The target is UDP-N-acetylglucosamine kinase from Actinomycetes: MSRNEFAVFINGSYGVGKSSALDHVADLMAAARRPFSVMDVDWFHRSWPPAAEDPANVLTEAKNMSAVWQNYRATGTRNLVVSGVIASIRDQARYAEAFDLRIRSVRLVASEEVTRMRLAARYSNDQGLSLDWHLERFQELSESIAQAGLDELVIDTSLLSPAAVAESICEHFDLVGQVS

The starting design is a 70-residue minibinder: SEEEIDKLVASLARHNPNISEEEIRDAVEEYVREYGYVFNSPPGYENLLWHFRRRFGDRASDSNRVFRRR

Backbone model:
Amino acid sequence: MSRNEFAVFINGSYGVGKSSALDHVADLMAAARRPFSVMDVDWFHRSWPPAAEDPANVLTEAKNMSAVWQNYRATGTRNLVVSGVIASIRDQARYAEAFDLRIRSVRLVASEEVTRMRLAARYSNDQGLSLDWHLERFQELSESIAQAGLDELVIDTSLLSPAAVAESICEHFDLVGQVS
Amino acid sequence: SEEEIDKLVASLARHNPNISEEEIRDAVEEYVREYGYVFNSPPGYENLLWHFRRRFGDRASDSNRVFRRR
Repeated sequence: MSRNEFAVFINGSYGVGKSSALDHVADLMAAARRPFSVMDVDWFHRSWPPAAEDPANVLTEAKNMSAVWQNYRATGTRNLVVSGVIASIRDQARYAEAFDLRIRSVRLVASEEVTRMRLAARYSNDQGLSLDWHLERFQELSESIAQAGLDELVIDTSLLSPAAVAESICEHFDLVGQVS
Repeated sequence: SEEEIDKLVASLARHNPNISEEEIRDAVEEYVREYGYVFNSPPGYENLLWHFRRRFGDRASDSNRVFRRR
């Protein structure tokens, strides 16, 4: 049981498989009877219009996640696993403050070809603007995340199943441990 | 940057053939005046897409959806 005050953050650019990894980490932890809560940052900033001083809902997202984590932790001691983007020390500090936990992160990466394929499969025909936007920006974001240098582990997901990716994450952070 | 605005306008125009590029550029510039250059993040870009729909209503193409239909 991690009461040593950290959250696991599954970090990476668009299209590298963060949501699938998060889902599979939860499955592995449940199978091991290890209490957990999971969050995807994308669940907490989709609100319109934003406040004038917070046009990207960055502050709103942090407040939402803080409140949700407080509710989750009240149900019992557990590990927190989050998927999202940390591209700077300021991003990391914002999440650390929101959860009142140290952030320990793993970076998922994928080849350009695999990333483009995954993004293209994710968006339907009526989301063409979103697809274009992500295709234009995933490489730059990947470079920014790498430059920040905040991740403890890098996993190339290009040829790995989501289950294999999640197994690596769980091993590194001891999320499933030995059952005695 | 102006280069990112040009790319954004071209993308919006490609997906909204019934709205002139001039109208689209004006809407993007209005967005930037109101919210700043925040469209380099998913939440900022999603705000832009909803701002665009507020401005153009039913003239905006269905390809502007933020959420996948479920």

The site draws mainly on two stretches of the target. One is a loop region presenting H45 through P50, P55 and A56, with Y14 also contributing. The other runs from A121 to R137, where a polar loop containing D126 and Q127 leads into a helix carrying L129 and W133. The binder meets them with three helices, a connecting loop and its C-terminal tail.

All structures and outcomes here are computed predictions, untested by experiment. Each design is made from, and compared with, the best so far, called the incumbent.

The first design makes R68A in the binder's tail, where the arginine hydrogen-bonds to the backbone of target R122. The predicted effect on binding, judged against the starting design, is neutral, and the mutation is not kept. The alanine only grazes target S124, D126 and Q127, while binder R69 gains a backbone hydrogen bond to target D126, which may offset the loss.

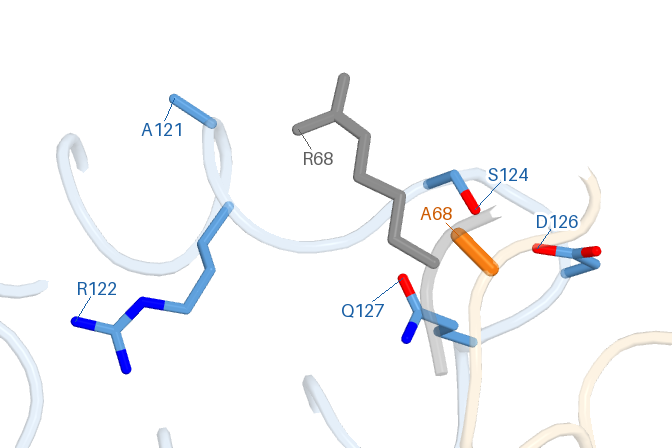
R68A, with the old side chain gray, the new one orange, and target A121, R122, S124, D126 and Q127 blue. In every panel, a dashed line is a polar contact in that particular model; the text goes by what most predictions agree on, which may be fewer bonds.

L12F changes a first-helix leucine that rests against target L129. The complex is predicted to be tighter, and this design becomes the incumbent. The phenylalanine meets the same target leucine, and its larger ring probably covers that hydrophobic side chain more fully, although packing also shifts elsewhere.

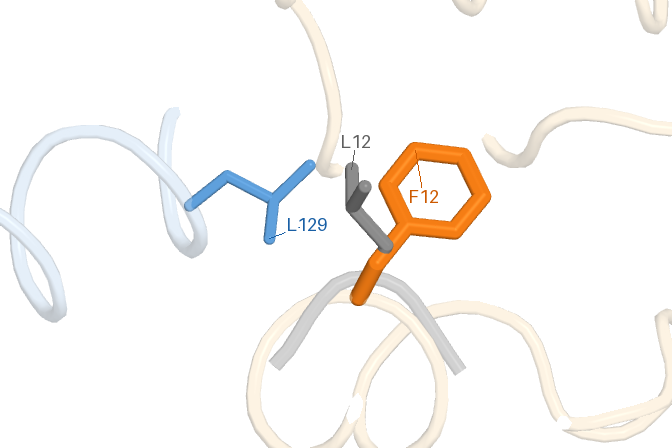
L12F beside target L129.

E34L and N64T alter a second-helix glutamate with no lasting target contact and a tail asparagine that lies against target L129. Together they give what is expected to be a better binder, and both are carried forward. L34 still has no steady partner, and T64 stays on L129. Binder Y35 and R54 gain packing with target A52 and W48, but binder R65 loses its salt bridge and backbone hydrogen bond to target D126. These mixed changes do not clearly explain the gain.

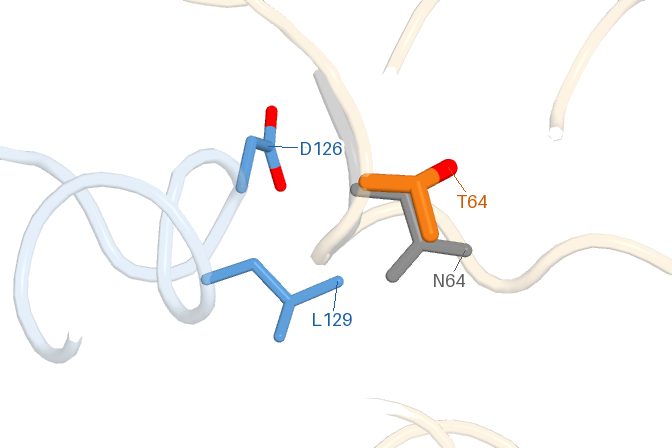
N64T with target D126 and L129.

Y45F removes the hydroxyl from a third-helix tyrosine that leans on target W133. Its computed effect on binding is neutral, so the incumbent keeps Y45. The phenylalanine touches target L129 and S130 as well as W133, suggesting that the ring does the useful work and the hydroxyl is dispensable.

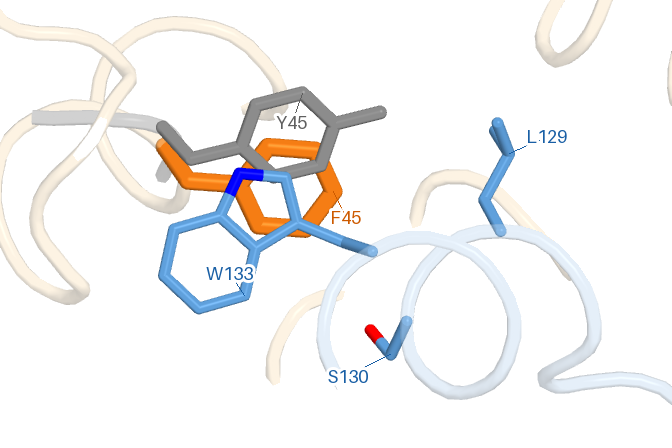
Y45F among target L129, S130 and W133.

V38A trims a loop valine touching target P55 and A56, while R69K replaces a tail arginine lying against target D126. The modelled complex is tighter than the incumbent's, and both mutations stay. A38 retains only P55, and K69 keeps its contact with D126 while adding a backbone hydrogen bond to it. That bond may help secure the tail, but neither mutation is tested alone.

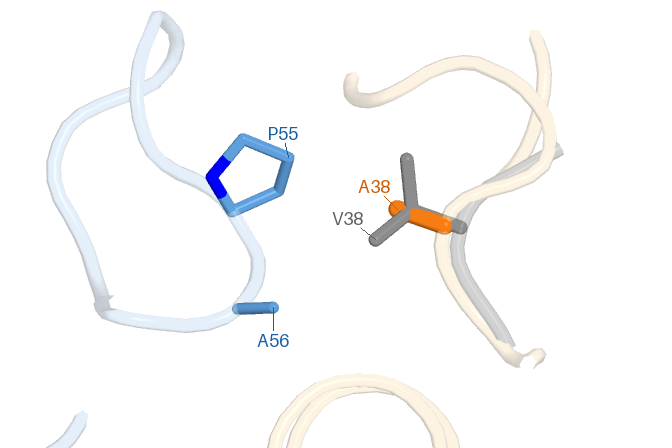
V38A next to target P55 and A56.

The next design combines H51F, S63A and V66P. Binder H51 skims target W48, while the backbones of S63 and V66 hydrogen-bond to target L129 and Q127, respectively. The prediction is a far poorer binder, and the incumbent stands. F51 and A63 behave much like their predecessors, but P66 loses the bond to Q127. Proline has no amide hydrogen and restricts the backbone, making it the likeliest culprit.

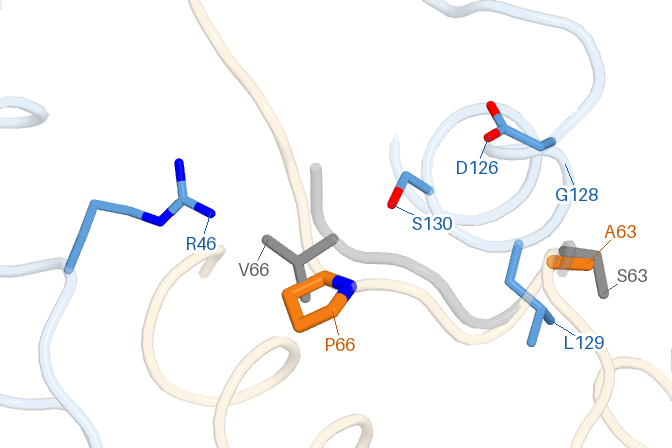
S63A and V66P with target R46, D126, G128, L129 and S130.

Y35F, R54Y and K69E change residues that contact, in turn, the target's P50, A52 and P55 patch, its W48 and its D126. The predicted effect is a large reduction in binding, and none is kept. F35 and Y54 preserve their packing partners, whereas E69 loses the backbone hydrogen bond and puts a negative charge near D126. Repulsion is a plausible cause, though the other mutations may contribute.

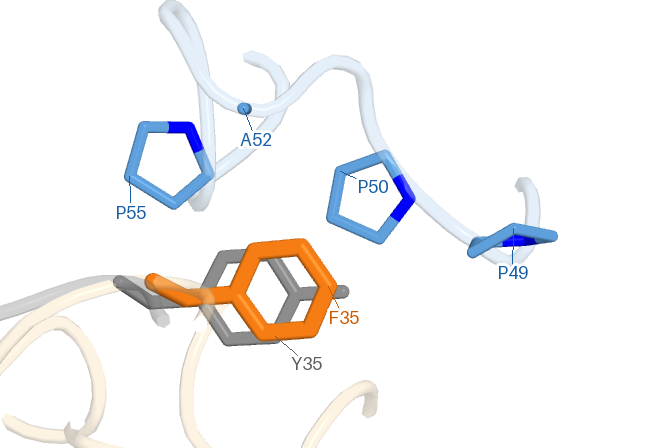
Y35F against target P49, P50, A52 and P55.

S11R and P43W replace a first-helix serine that brushes target L129 and a third-helix proline seated against target H45 and A56. The complex is expected to be far looser, so the design is set aside. R11 forms a salt bridge with target E136 but also approaches the positive R137. W43 keeps the proline's partners, yet binder F39 and P42 lose their contacts with target W133. The bulky indole may displace the start of this helix, and charge repulsion could add to the cost.

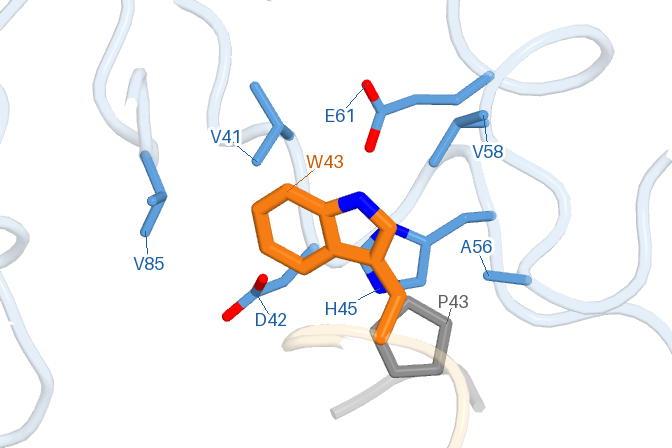
P43W with nearby target residues, including H45, A56 and V58.

S11V changes the same lightly engaged serine, paired with R68I at the arginine that bonds to the target's R122 backbone and rests on its S124. This is predicted to be a much poorer binder, and neither mutation advances. V11 makes only glancing contact with target L129 and D132. I68 settles against target Q127, and binder K69 loses its bond to target D126. Since alanine is tolerated at 68 in the starting design, the trouble may lie in the branched isoleucine, or in V11, more than in losing arginine.

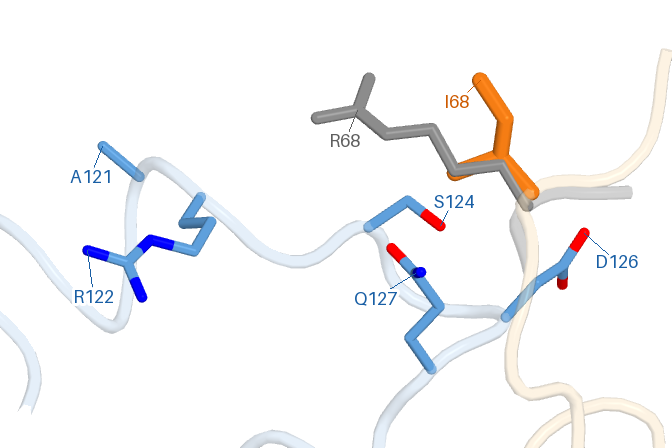
R68I near target A121, R122, S124, D126 and Q127.

R68H and K69N replace that arginine, again held by target R122 and S124, and the lysine whose backbone bonds to target D126. The computed effect on binding is a reduction, leaving the incumbent in place. H68 now hydrogen-bonds to target Q127, and N69 to D126. These bonds may not make up for removing positive charge beside an aspartate.

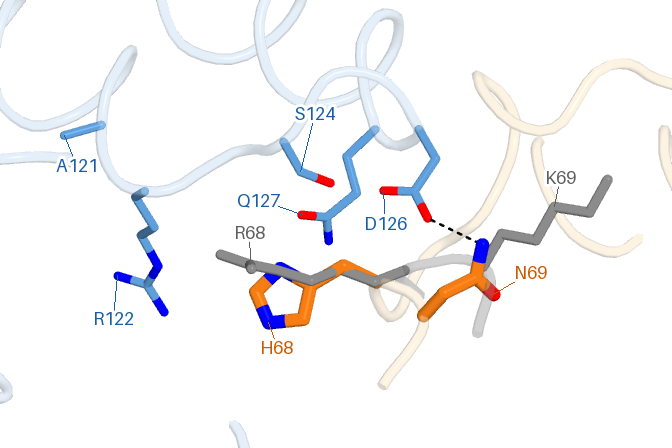
R68H and K69N with target R122, S124, D126 and Q127.

Y45V, L49M and R65K alter binder residues that lie against target W133, L129 and D126, respectively. The modelled complex is far looser, and all three are dropped. V45 still touches W133, and M49 reaches target S130 as well as L129, but K65 leaves D126 and only skirts target Q127 and S130. Either the missing aromatic surface at 45 or the lost tail contact could account for the result.

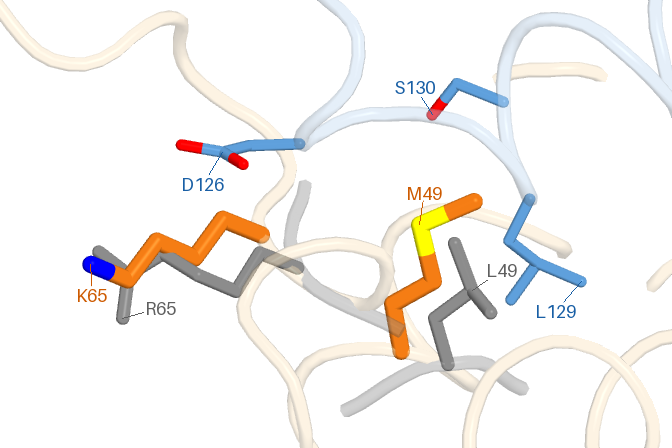
L49M and R65K with target D126, L129 and S130.

Y35V and R65P replace the tyrosine spanning target P50, A52 and P55 and the arginine on target D126. The expected result is a far poorer binder, so the incumbent remains. V35 reaches only P55, and P65 scarcely meets target S130. Binder S63, T64 and V66 also lose contacts with target L129 and Q127. Proline probably distorts the tail, while valine covers less of the target's proline-rich patch.

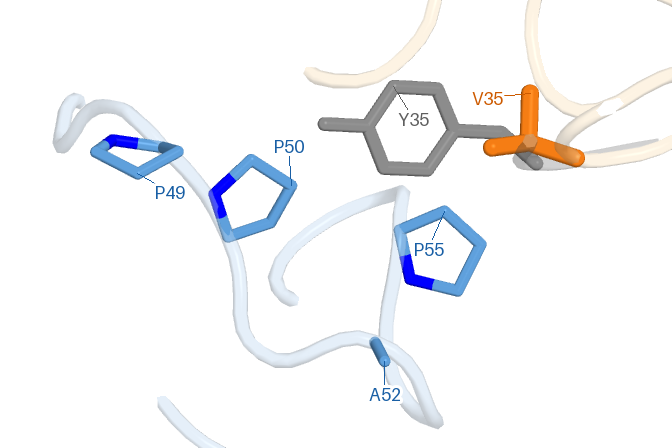
Y35V facing target P49, P50, A52 and P55.

V66P now appears alone, at the valine whose backbone hydrogen-bonds to target Q127. Its predicted effect is a large reduction in binding, and it is rejected. The bond disappears, binder R65 comes off target D126, and binder R68 releases target R122 and S124. This mutation is therefore enough to cause a large predicted loss without H51F or S63A, probably because the surrounding tail depends on this backbone geometry.

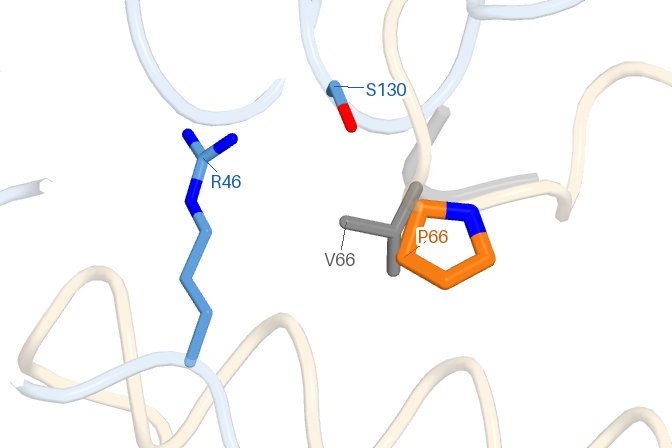
V66P with target R46 and S130.

T64W and R65K change adjacent tail residues resting on target L129 and D126. The complex is computed to be far looser, and neither is retained. W64 hardly engages either target residue. K65 holds D126 and adds a backbone hydrogen bond, but binder D62, R68 and K69 lose contacts along the same target loop. Tryptophan may be too large for a position that accommodates asparagine or threonine, though its effect is not isolated.

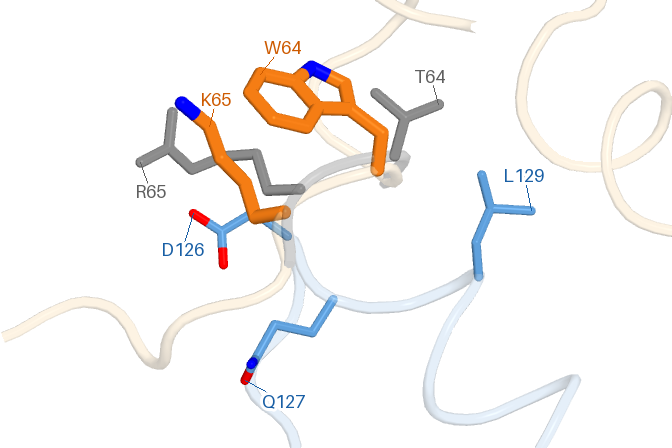
T64W and R65K beside target D126, Q127 and L129.

F39W, Y45D and R54V come next. Binder F39 bonds through its backbone to target W133, Y45 leans on that same tryptophan, and R54 lies against target W48. The prediction is a much poorer binder, and the incumbent is unchanged. W39 trades its hydrogen bond for packing, D45 bonds to target S130 while still touching W133, and V54 stays on W48. Binder P42 loses target Y14 and W133. A carboxylate in place of a ring plausibly suits this hydrophobic surface badly, but the blame may be shared.

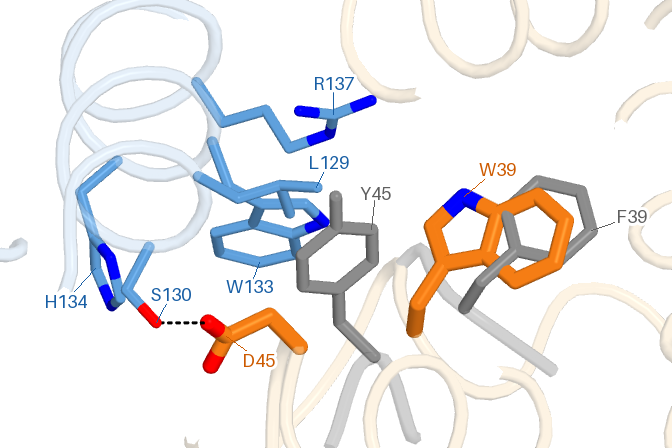
Y45D and F39W among target L129, S130, W133, H134 and R137.

P42A, R54E and S63A change the proline against target Y14 and W133, the arginine on target W48, and the serine whose backbone pairs with target L129. The predicted effect on binding is an improvement, and all three are adopted. A42 and E54 keep their predecessors' partners, A63 bonds to the backbones of both target G128 and L129, and binder N47 gains packing on W48. Better backbone pairing may explain the gain, although no single mutation can be credited.

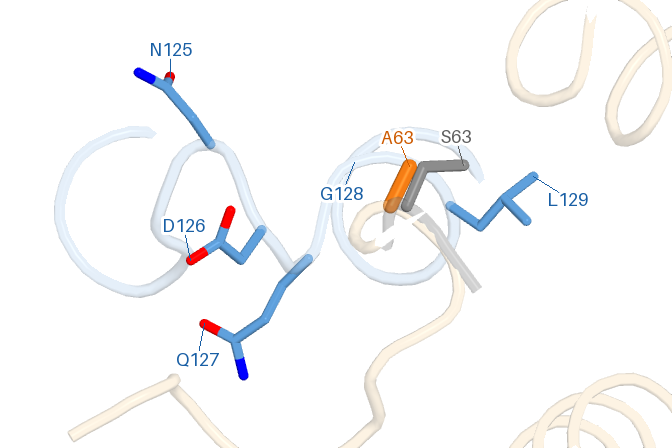
S63A alongside target N125, D126, Q127, G128 and L129.

The best design overall carries L12F, E34L, V38A, P42A, R54E, S63A, T64 from N64T, and R69K. It is predicted to bind far better than the starting design, with a confidently modelled interface.

Its sequence is: SEEEIDKLVASFARHNPNISEEEIRDAVEEYVRLYGYAFNSAPGYENLLWHFRERFGDRASDATRVFRKR

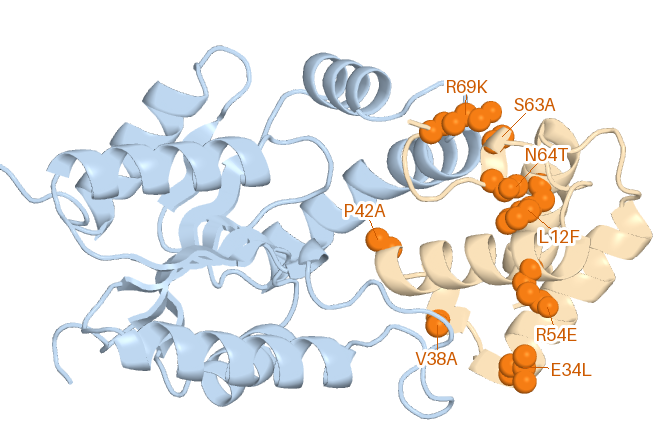
The final complex, with the target pale blue, the binder pale orange and side chains that differ from the start as orange spheres.

The predictions favor hydrophobic cover for target L129 and W133. Binder F12, H15, L49 and T64 gather around L129, and phenylalanine at 12 is the only improvement isolated by a single mutation. W133 is served by the binder's F39 backbone, a small residue at 42 and an aromatic ring at 45, either tyrosine or phenylalanine. Across the site, the favored designs keep a ring at 35 over target P50 and P55, and proline at 43 against target H45 and A56. In the best design, binder E46 forms a salt bridge with target R46, while binder N47, W50 and E54 contact target W48.

The predictions also favor a tail whose backbone can hydrogen-bond along target D126 to L129, with alanine at 63, a compact residue at 64, valine at 66 and basic side chains at 65, 68 and 69, although alanine is tolerated at 68 in the starting design. Proline at 66 is the clearest thing to avoid. Combined mutations give weaker warnings against proline at 65, tryptophan at 43 or 64, small or acidic replacements for the ring at 45, valine at 35, and a negative charge at 69 beside target D126.